Designing a minibinder against a bacterial membrane protein

The target is a bacterial membrane protein, or possibly one domain of it, with this sequence: MFINKFMTKDVVTVNVNDDIVHAKRLMVRYRIRHLPVTQPDRVLIGIITDRDIRSAMPSSVGRNQGPTDDETDTATGILVQDIMTKDPVSISLASTIQDALLLVEKTRVGAFPVVDEHFKVVGIVSDRDLLNAFIDVLGIKEPGALLGVVIDEKPEEIENIVHAIITENIAFGSILVYRGWRPGKEAVFPYLFAKNVTHLKQKLTNMGYDVLDPIEWYAERAA

The starting binder has this sequence: MTQKELTEYSEEIARRIVRELALNFPGDLDINGFELDIEPYEKTVYIYVYYYGEFVFALTVID

Co-folded model of the target and the binder:
């Protein structure tokens, strides 16, 4: 899944020369905590957060009741460029959900500006956007059961497992195949949209498949 | 297995699953409506399966 499928496209940005009071008002108006900082041509140069502004803002200014007739108040004189994070973590529009997840793991940042080939901001992706996209791809948004089945290393074996699932009127959202489970064996893990899989497990066992018990699965991993 | 071999193996699995869906799922699915998005990455292959643009399931194969 490419990042353009799940990114926020209507991204709110600020310019380097904007006052931090203006940046704060945008965050309140749009209910956001991260603003990409751009040059006038939308080239990404920084990111500013609600925490950055709170840490820099005098208490009296920060307690204004939001955007009012004081919108021209520049009592701080502090510019976005003075407190922004320079060289922010960003991601290419050509990136996938996997690239974005690995970037979150590596960098631990809460949101990424998305840039085009000219380094212009075209969107933003949050941890929430990534989590929702991953949940949608895995089909785990709905309640279900994870099943484990050991099969031979033959692609035709999957047909028998899927046929058994379908003939039980069970839908699935994902299938994980772990090659190298044991010599000559793979493990298949379908995520099933079913409350009770007891009949399916018995059917697969009667077909001669080794159906993993969750206790056996956990104990084998702990070894 | 090489990444090319793993990708071919993973695509074979995905197409067999699609065949089972098209033949046995209630409601007469059109096999020609299924599209695969194949994303090889190191020792893993990710395959996203769509039916007329709607996401159906994900296959992950780990070598």
């Amino acid at each position: 899944m490419f990042i353009n499928k799940f990114m926020t496209k209507d991204v709110v940005t600020v310019n380097v020369n904007d006052d931090i009071v203006h940046a704060k008002r945008l965050m309140v108006r749009y209910r956001i905590r991260h603003l990409p900082v751009t040059q006038p041509d939308r080239v990404l140069i920084g990111i500013i957060t609600d925490r950055d502004i709170r840490s820099a803002m005098p208490s009296s200014v920060g307690r204004n009741q939001g955007p009012t007739d004081d919108e021209t108040d520049t009592a701080t004189g502090i510019l976005v460029q003075d407190i922004m994070t320079k060289d922010p973590v960003s991601i290419s529009l050509a990136s996938t959900i996997q690239d974005a997840l690995l970037l979150v793991e590596k960098t631990r940042v809460g949101a990424f500006p998305v840039v085009d080939e000219h380094f212009k901001v075209v969107g933003i992706v949050s941890d929430r956007d990534l989590l929702n996209a991953f949940i949608d791809v895995l089909g785990i948004k709905e309640p279900g059961a994870l099943l484990g089945v050991v099969i031979d290393e033959k692609p035709e074996e999957i047909e028998n497992i899927v046929h058994a699932i379908i003939t039980e009127n069970i839908a699935f959202g994902s299938i994980l195949v772990y090659r190298g489970w044991r010599p000559g064996k793979e493990a298949v893990f379908p995520y099933l949209f079913a409350k009770n899989v007891t009949h399916l497990k018995q059917k697969l066992t009667n077909m001669g498949y080794d159906v993993l018990d969750p206790i056996e699965w956990y104990a084998e991993r702990a070894a | 297995m090489t990444q090319k071999e793993l990708t071919e193996y993973s695509e074979e699995i995905a197409r067999r699953i699609v065949r089972e869906l098209a033949l046995n799922f209630p409601g007469d699915l059109d096999i020609n409506g299924f599209e695969l998005d194949i994303e090889p990455y190191e020792k893993t292959v990710y395959i996203y399966v769509y039916y007329y643009g709607e996401f159906v399931f994900a296959l992950t194969v780990i070598d």

All structures and binding outcomes here are computed predictions, and none has been measured experimentally.

Binder residue F25 sits in a loop and grazes target I166. What does F25Y do? The variant scores above the starting binder and becomes the working design. Tyrosine lightly touches target I166 and A171. Its hydroxyl may suit the edge of the interface, but such faint contacts do not fully explain the gain.

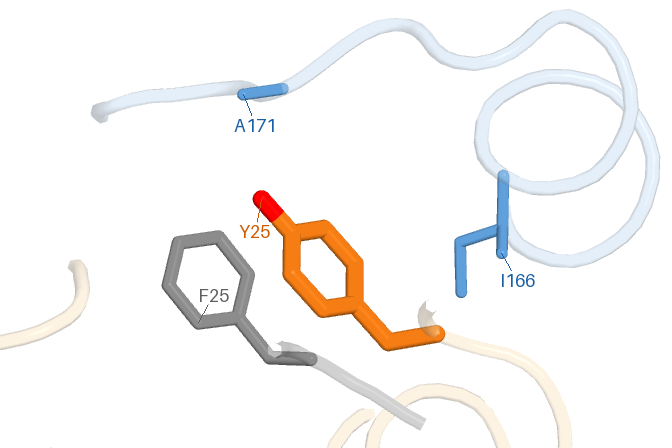
F25Y near target I166 and A171, with the old side chain in gray, the new one in orange and target residues in blue. Each close-up shows one of several predicted models, with close polar atoms joined by dashes; a bond that most other predictions lack is treated as absent in the text.

In the binder's first helix, I17 nestles against target I158, V162 and F172. How does I17L compare? It is predicted to weaken binding, so isoleucine stays. Leucine misses F172, while binder R16 loses target I158 and binder E20 loses target V162. This hydrophobic patch appears sensitive to where a side chain branches.

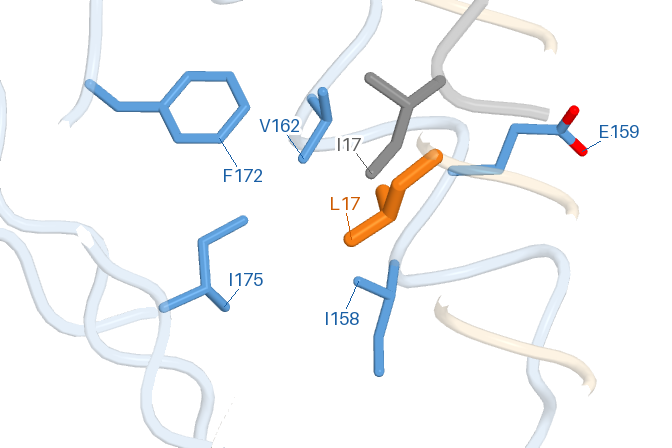
I17L with target I158, V162 and F172.

Y9, in the same helix, lies against target E153, P155, R179 and E186, and hydrogen bonds to E186 and the K154 backbone. What follows from Y9M? The variant scores far below the working design and is dropped. No reliable bound arrangement emerges, so its contacts are unknown. Methionine has neither ring nor hydroxyl, which together may anchor this end of the helix.

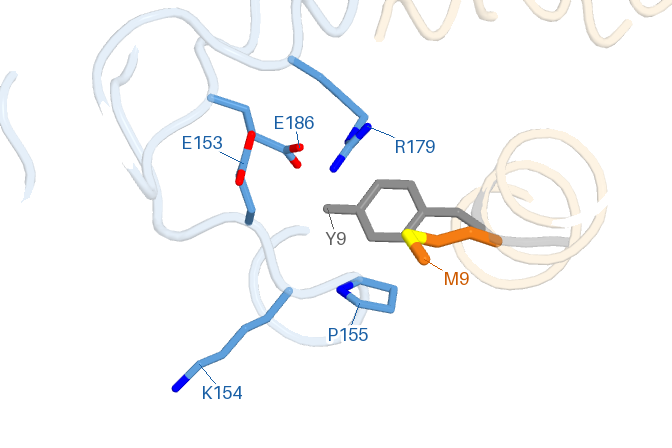
Y9M, laid onto the earlier design's pose, with target K154, P155, R179 and E186.

Further along the helix, L21 rests on target I166 and F172. What about L21F? Predicted binding is about the same, and leucine is kept. Phenylalanine reaches the same partners, though binder I17 loses F172. The larger ring seems to fit without offering a net benefit.

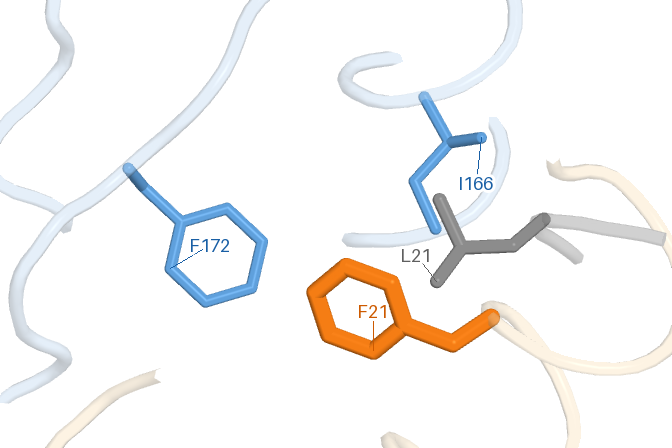
L21F beside target I166 and F172.

T60, in the binder's third strand, forms backbone hydrogen bonds with target I175 and V177 and leans on L176. How does T60V fare? The modelled interaction gets stronger, and this becomes the working design. The backbone pairing persists and binder D37 gains a hydrogen bond to the target M1 backbone, but position 60 and binder I62 lose touch with L176. These contacts give no clear explanation. Valine favors strands and is less polar than threonine, which may suit the hydrophobic target strand.

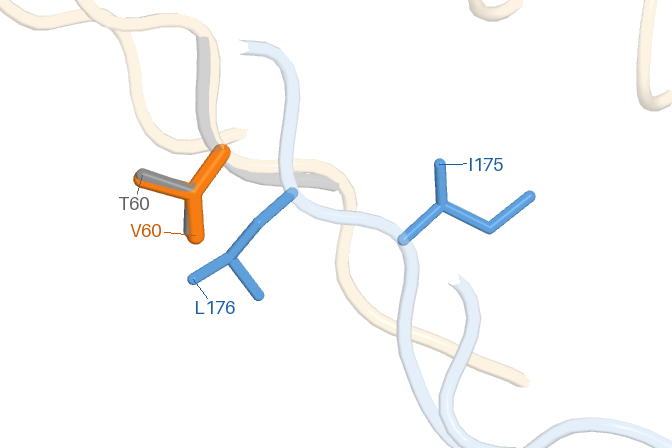
T60V near target I175 and L176, with the old binder laid onto the new pose.

A58, on the same strand, pairs through its backbone with target G173 and I175. What is the effect of A58Q? The change is expected to hurt and is set aside. The pairing survives and binder V60 and I62 regain L176, but binder Y9, D37 and E39 lose contacts with target E153, M1 and T96, respectively. A longer, polar side chain may nudge the whole binder out of position.

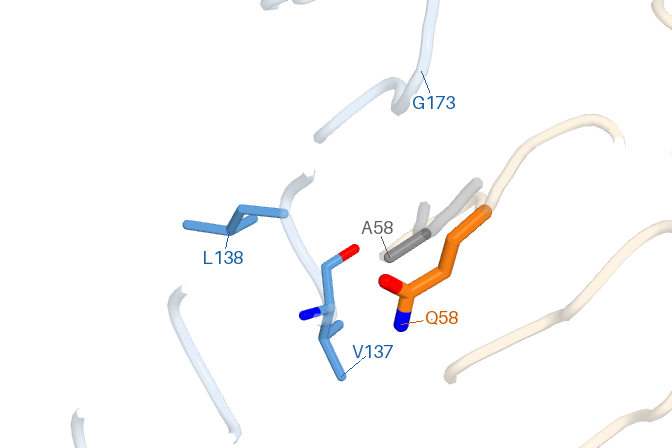
A58Q with target V137, L138 and G173.

Y9 meets target P155 and its neighbors, hydrogen bonding to E186 and the K154 backbone. What happens with Y9F? The modelled interaction gets weaker, so tyrosine remains. The ring still contacts P155 and R179, but the hydrogen bonds disappear, along with packing against E153, K154 and E186. Since only the hydroxyl is removed, it probably helps secure the ring.

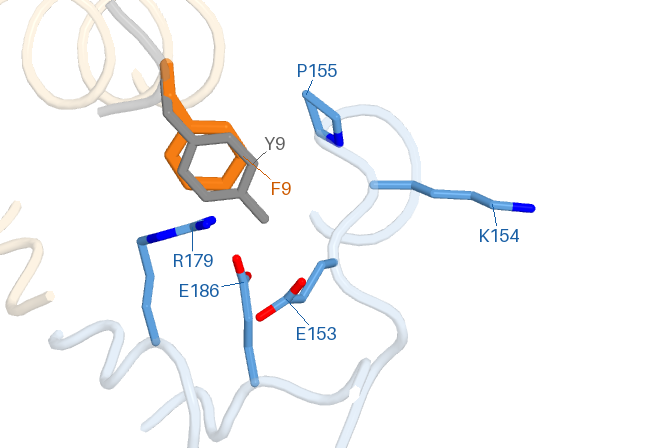
Y9F among target E153, K154, P155, R179 and E186.

I13, one helical turn from Y9, sits against target P155 and I158. Where does I13K leave the binder? It is predicted to weaken binding greatly and is discarded. The variant has no dependable placement on the target. A likely reason is the cost of burying a charge against nonpolar side chains.

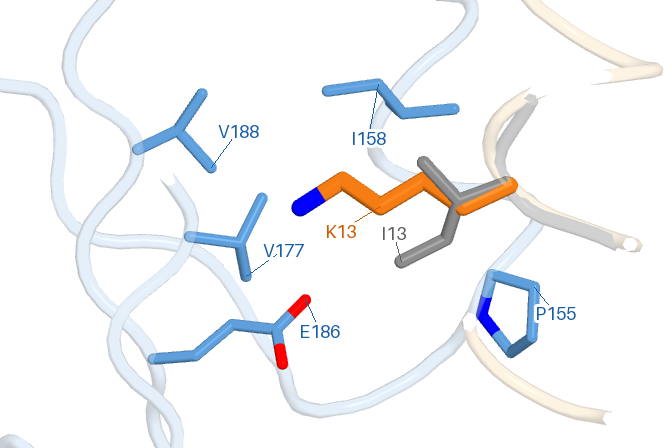
I13K, laid onto the earlier design's pose, near target P155 and I158.

Y46, in the binder's second strand, contacts target Q98. How does Y46F score? It comes out roughly level with the working design, which stands. Phenylalanine only brushes Q98, suggesting that neither the hydroxyl nor close packing here contributes much.

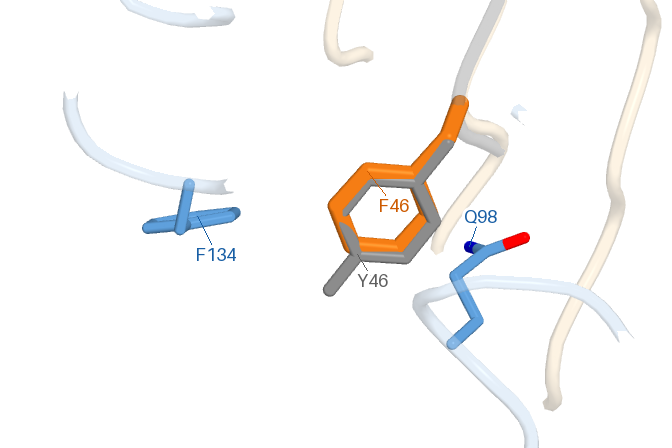
Y46F with target Q98 and F134.

The site around Y9 includes positively charged target R179 as well as P155 and E186. What comes of Y9E? The variant scores below the working design and is not kept. Glutamate forms a salt bridge with R179 but puts its negative charge near E186. Tyrosine's packing and hydrogen bonds vanish, and binder I13 and R16 also lose contacts. The salt bridge apparently cannot replace a ring bearing a hydroxyl, which none of the substitutes here provides.

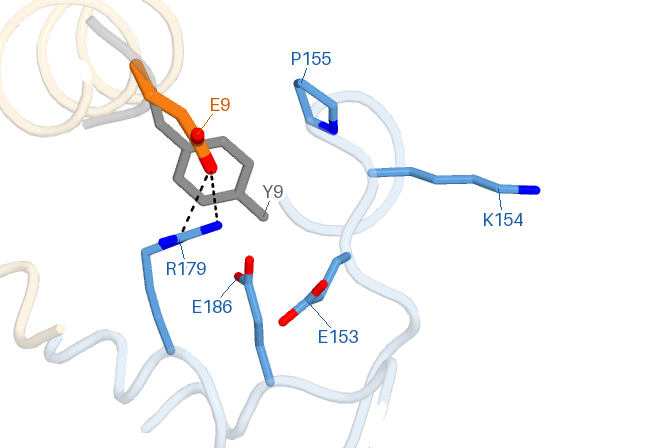
Y9E among target K154, P155, R179 and E186.

A22, in the first helix, has no consistent contact with the target. Does A22S matter? The modelled interaction is essentially unchanged, and alanine stays. Serine finds no steady partner either, as fits a position away from the interface.

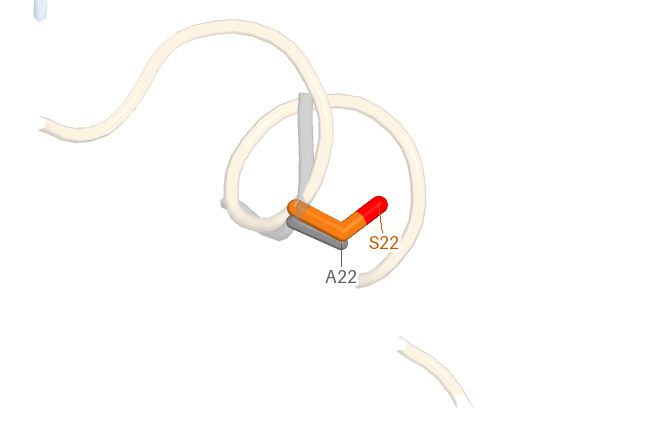
A22S, with no target residue close enough to be drawn.

N24, at the end of that helix, skims target H163 and I166. What does N24G bring? It scores about the same and is not carried forward. Glycine stays in faint contact with I166, while binder E20 loses its packing against target H163 and binder E39 its hydrogen bond to target M1. The asparagine side chain seems dispensable.

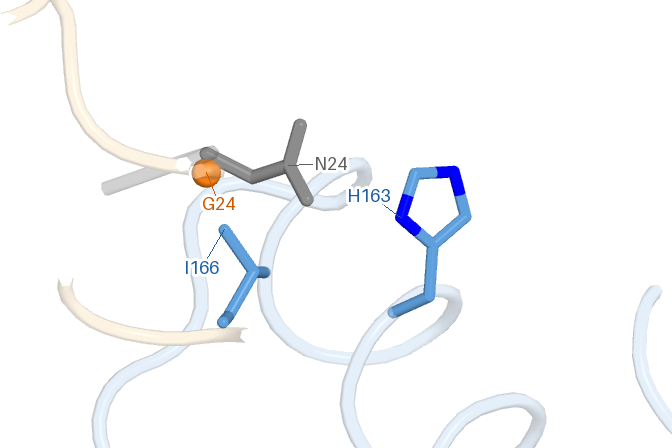
N24G near target H163 and I166.

Y41, in the binder's first strand, lies on target L102. How does Y41R perform? It is expected neither to help nor to hurt, so tyrosine is retained. Arginine trades L102 for a hydrogen bond to target T96 and a salt bridge with D99. This site may be exposed enough that neither set of contacts counts for much.

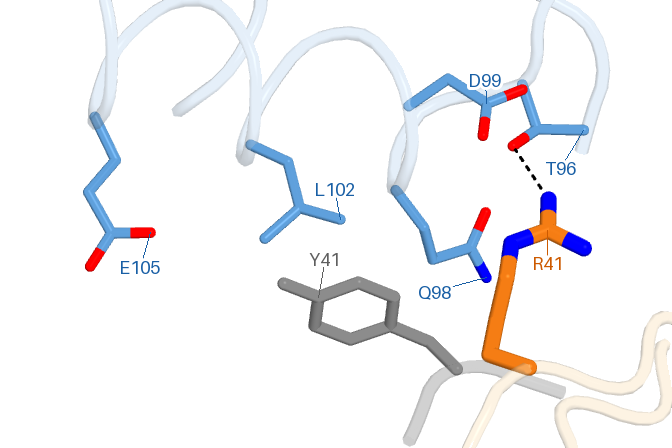
Y41R with target T96, D99 and L102.

Y48, in the second strand, touches target M1, I97 and V137 and hydrogen bonds to Q98. What is the result of Y48F? Predicted binding holds about steady, and the working design is unaltered. The ring keeps I97 and V137 but loses M1 and Q98. Binder Y46 also leaves Q98, while the backbone of binder P40 gains a hydrogen bond to it. Unlike the hydroxyl of Y9, this one appears optional.

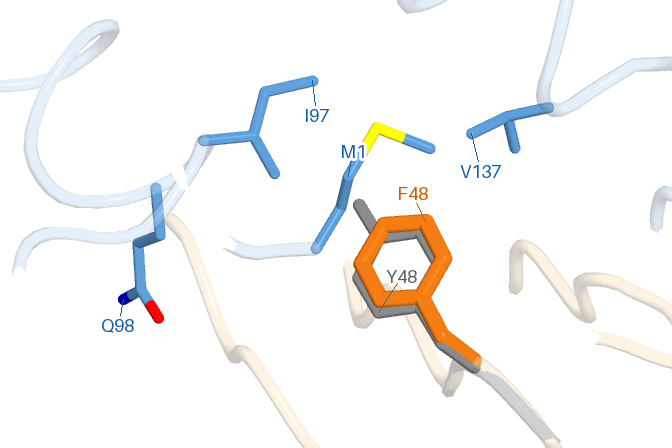
Y48F with target M1, I97, Q98 and V137.

Y41 contacts target L102, with acidic D99 nearby. What does Y41E do? It scores on a par with the working design and is not adopted. Glutamate settles against target Q98, its negative charge close to D99. Opposite charges giving similar outcomes suggests that this position has little influence.

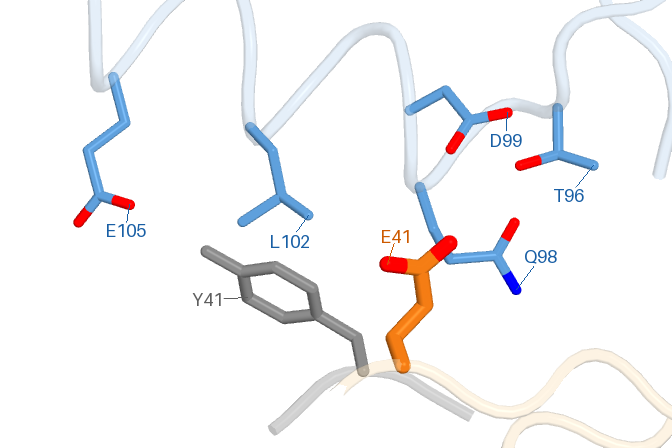
Y41E with target Q98, D99 and L102.

The best design overall carries F25Y and T60V. It scores above the starting binder, and its interface is predicted with confidence.

Its sequence is: MTQKELTEYSEEIARRIVRELALNYPGDLDINGFELDIEPYEKTVYIYVYYYGEFVFALVVID

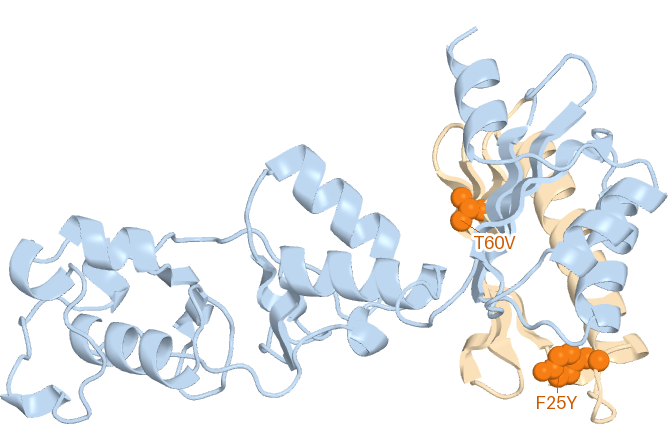
The final complex, with the target in pale blue, the binder in pale orange and the changed side chains, Y25 and V60, as orange spheres.

The predictions favor a binder that lays a helix along the target's P155 to I166 face and pairs a strand with target G173 to R179. On the helix, they favor tyrosine at 9 for packing and hydrogen bonding, a nonpolar residue at 13, isoleucine over leucine at 17, and leucine or phenylalanine at 21. Tyrosine is preferred in the loop at 25. On the strand, they favor small alanine at 58 and valine at 60. Binder R16 and R19 form salt bridges with target E159, as binder D63 does with target R179, though their importance is untested.

Binder positions 22, 24, 41, 46 and 48 tolerate the changes tried. The predictions argue against a bulky polar side chain at 58, a positive charge at 13, and giving up the ring or hydroxyl of Y9, even in exchange for a salt bridge.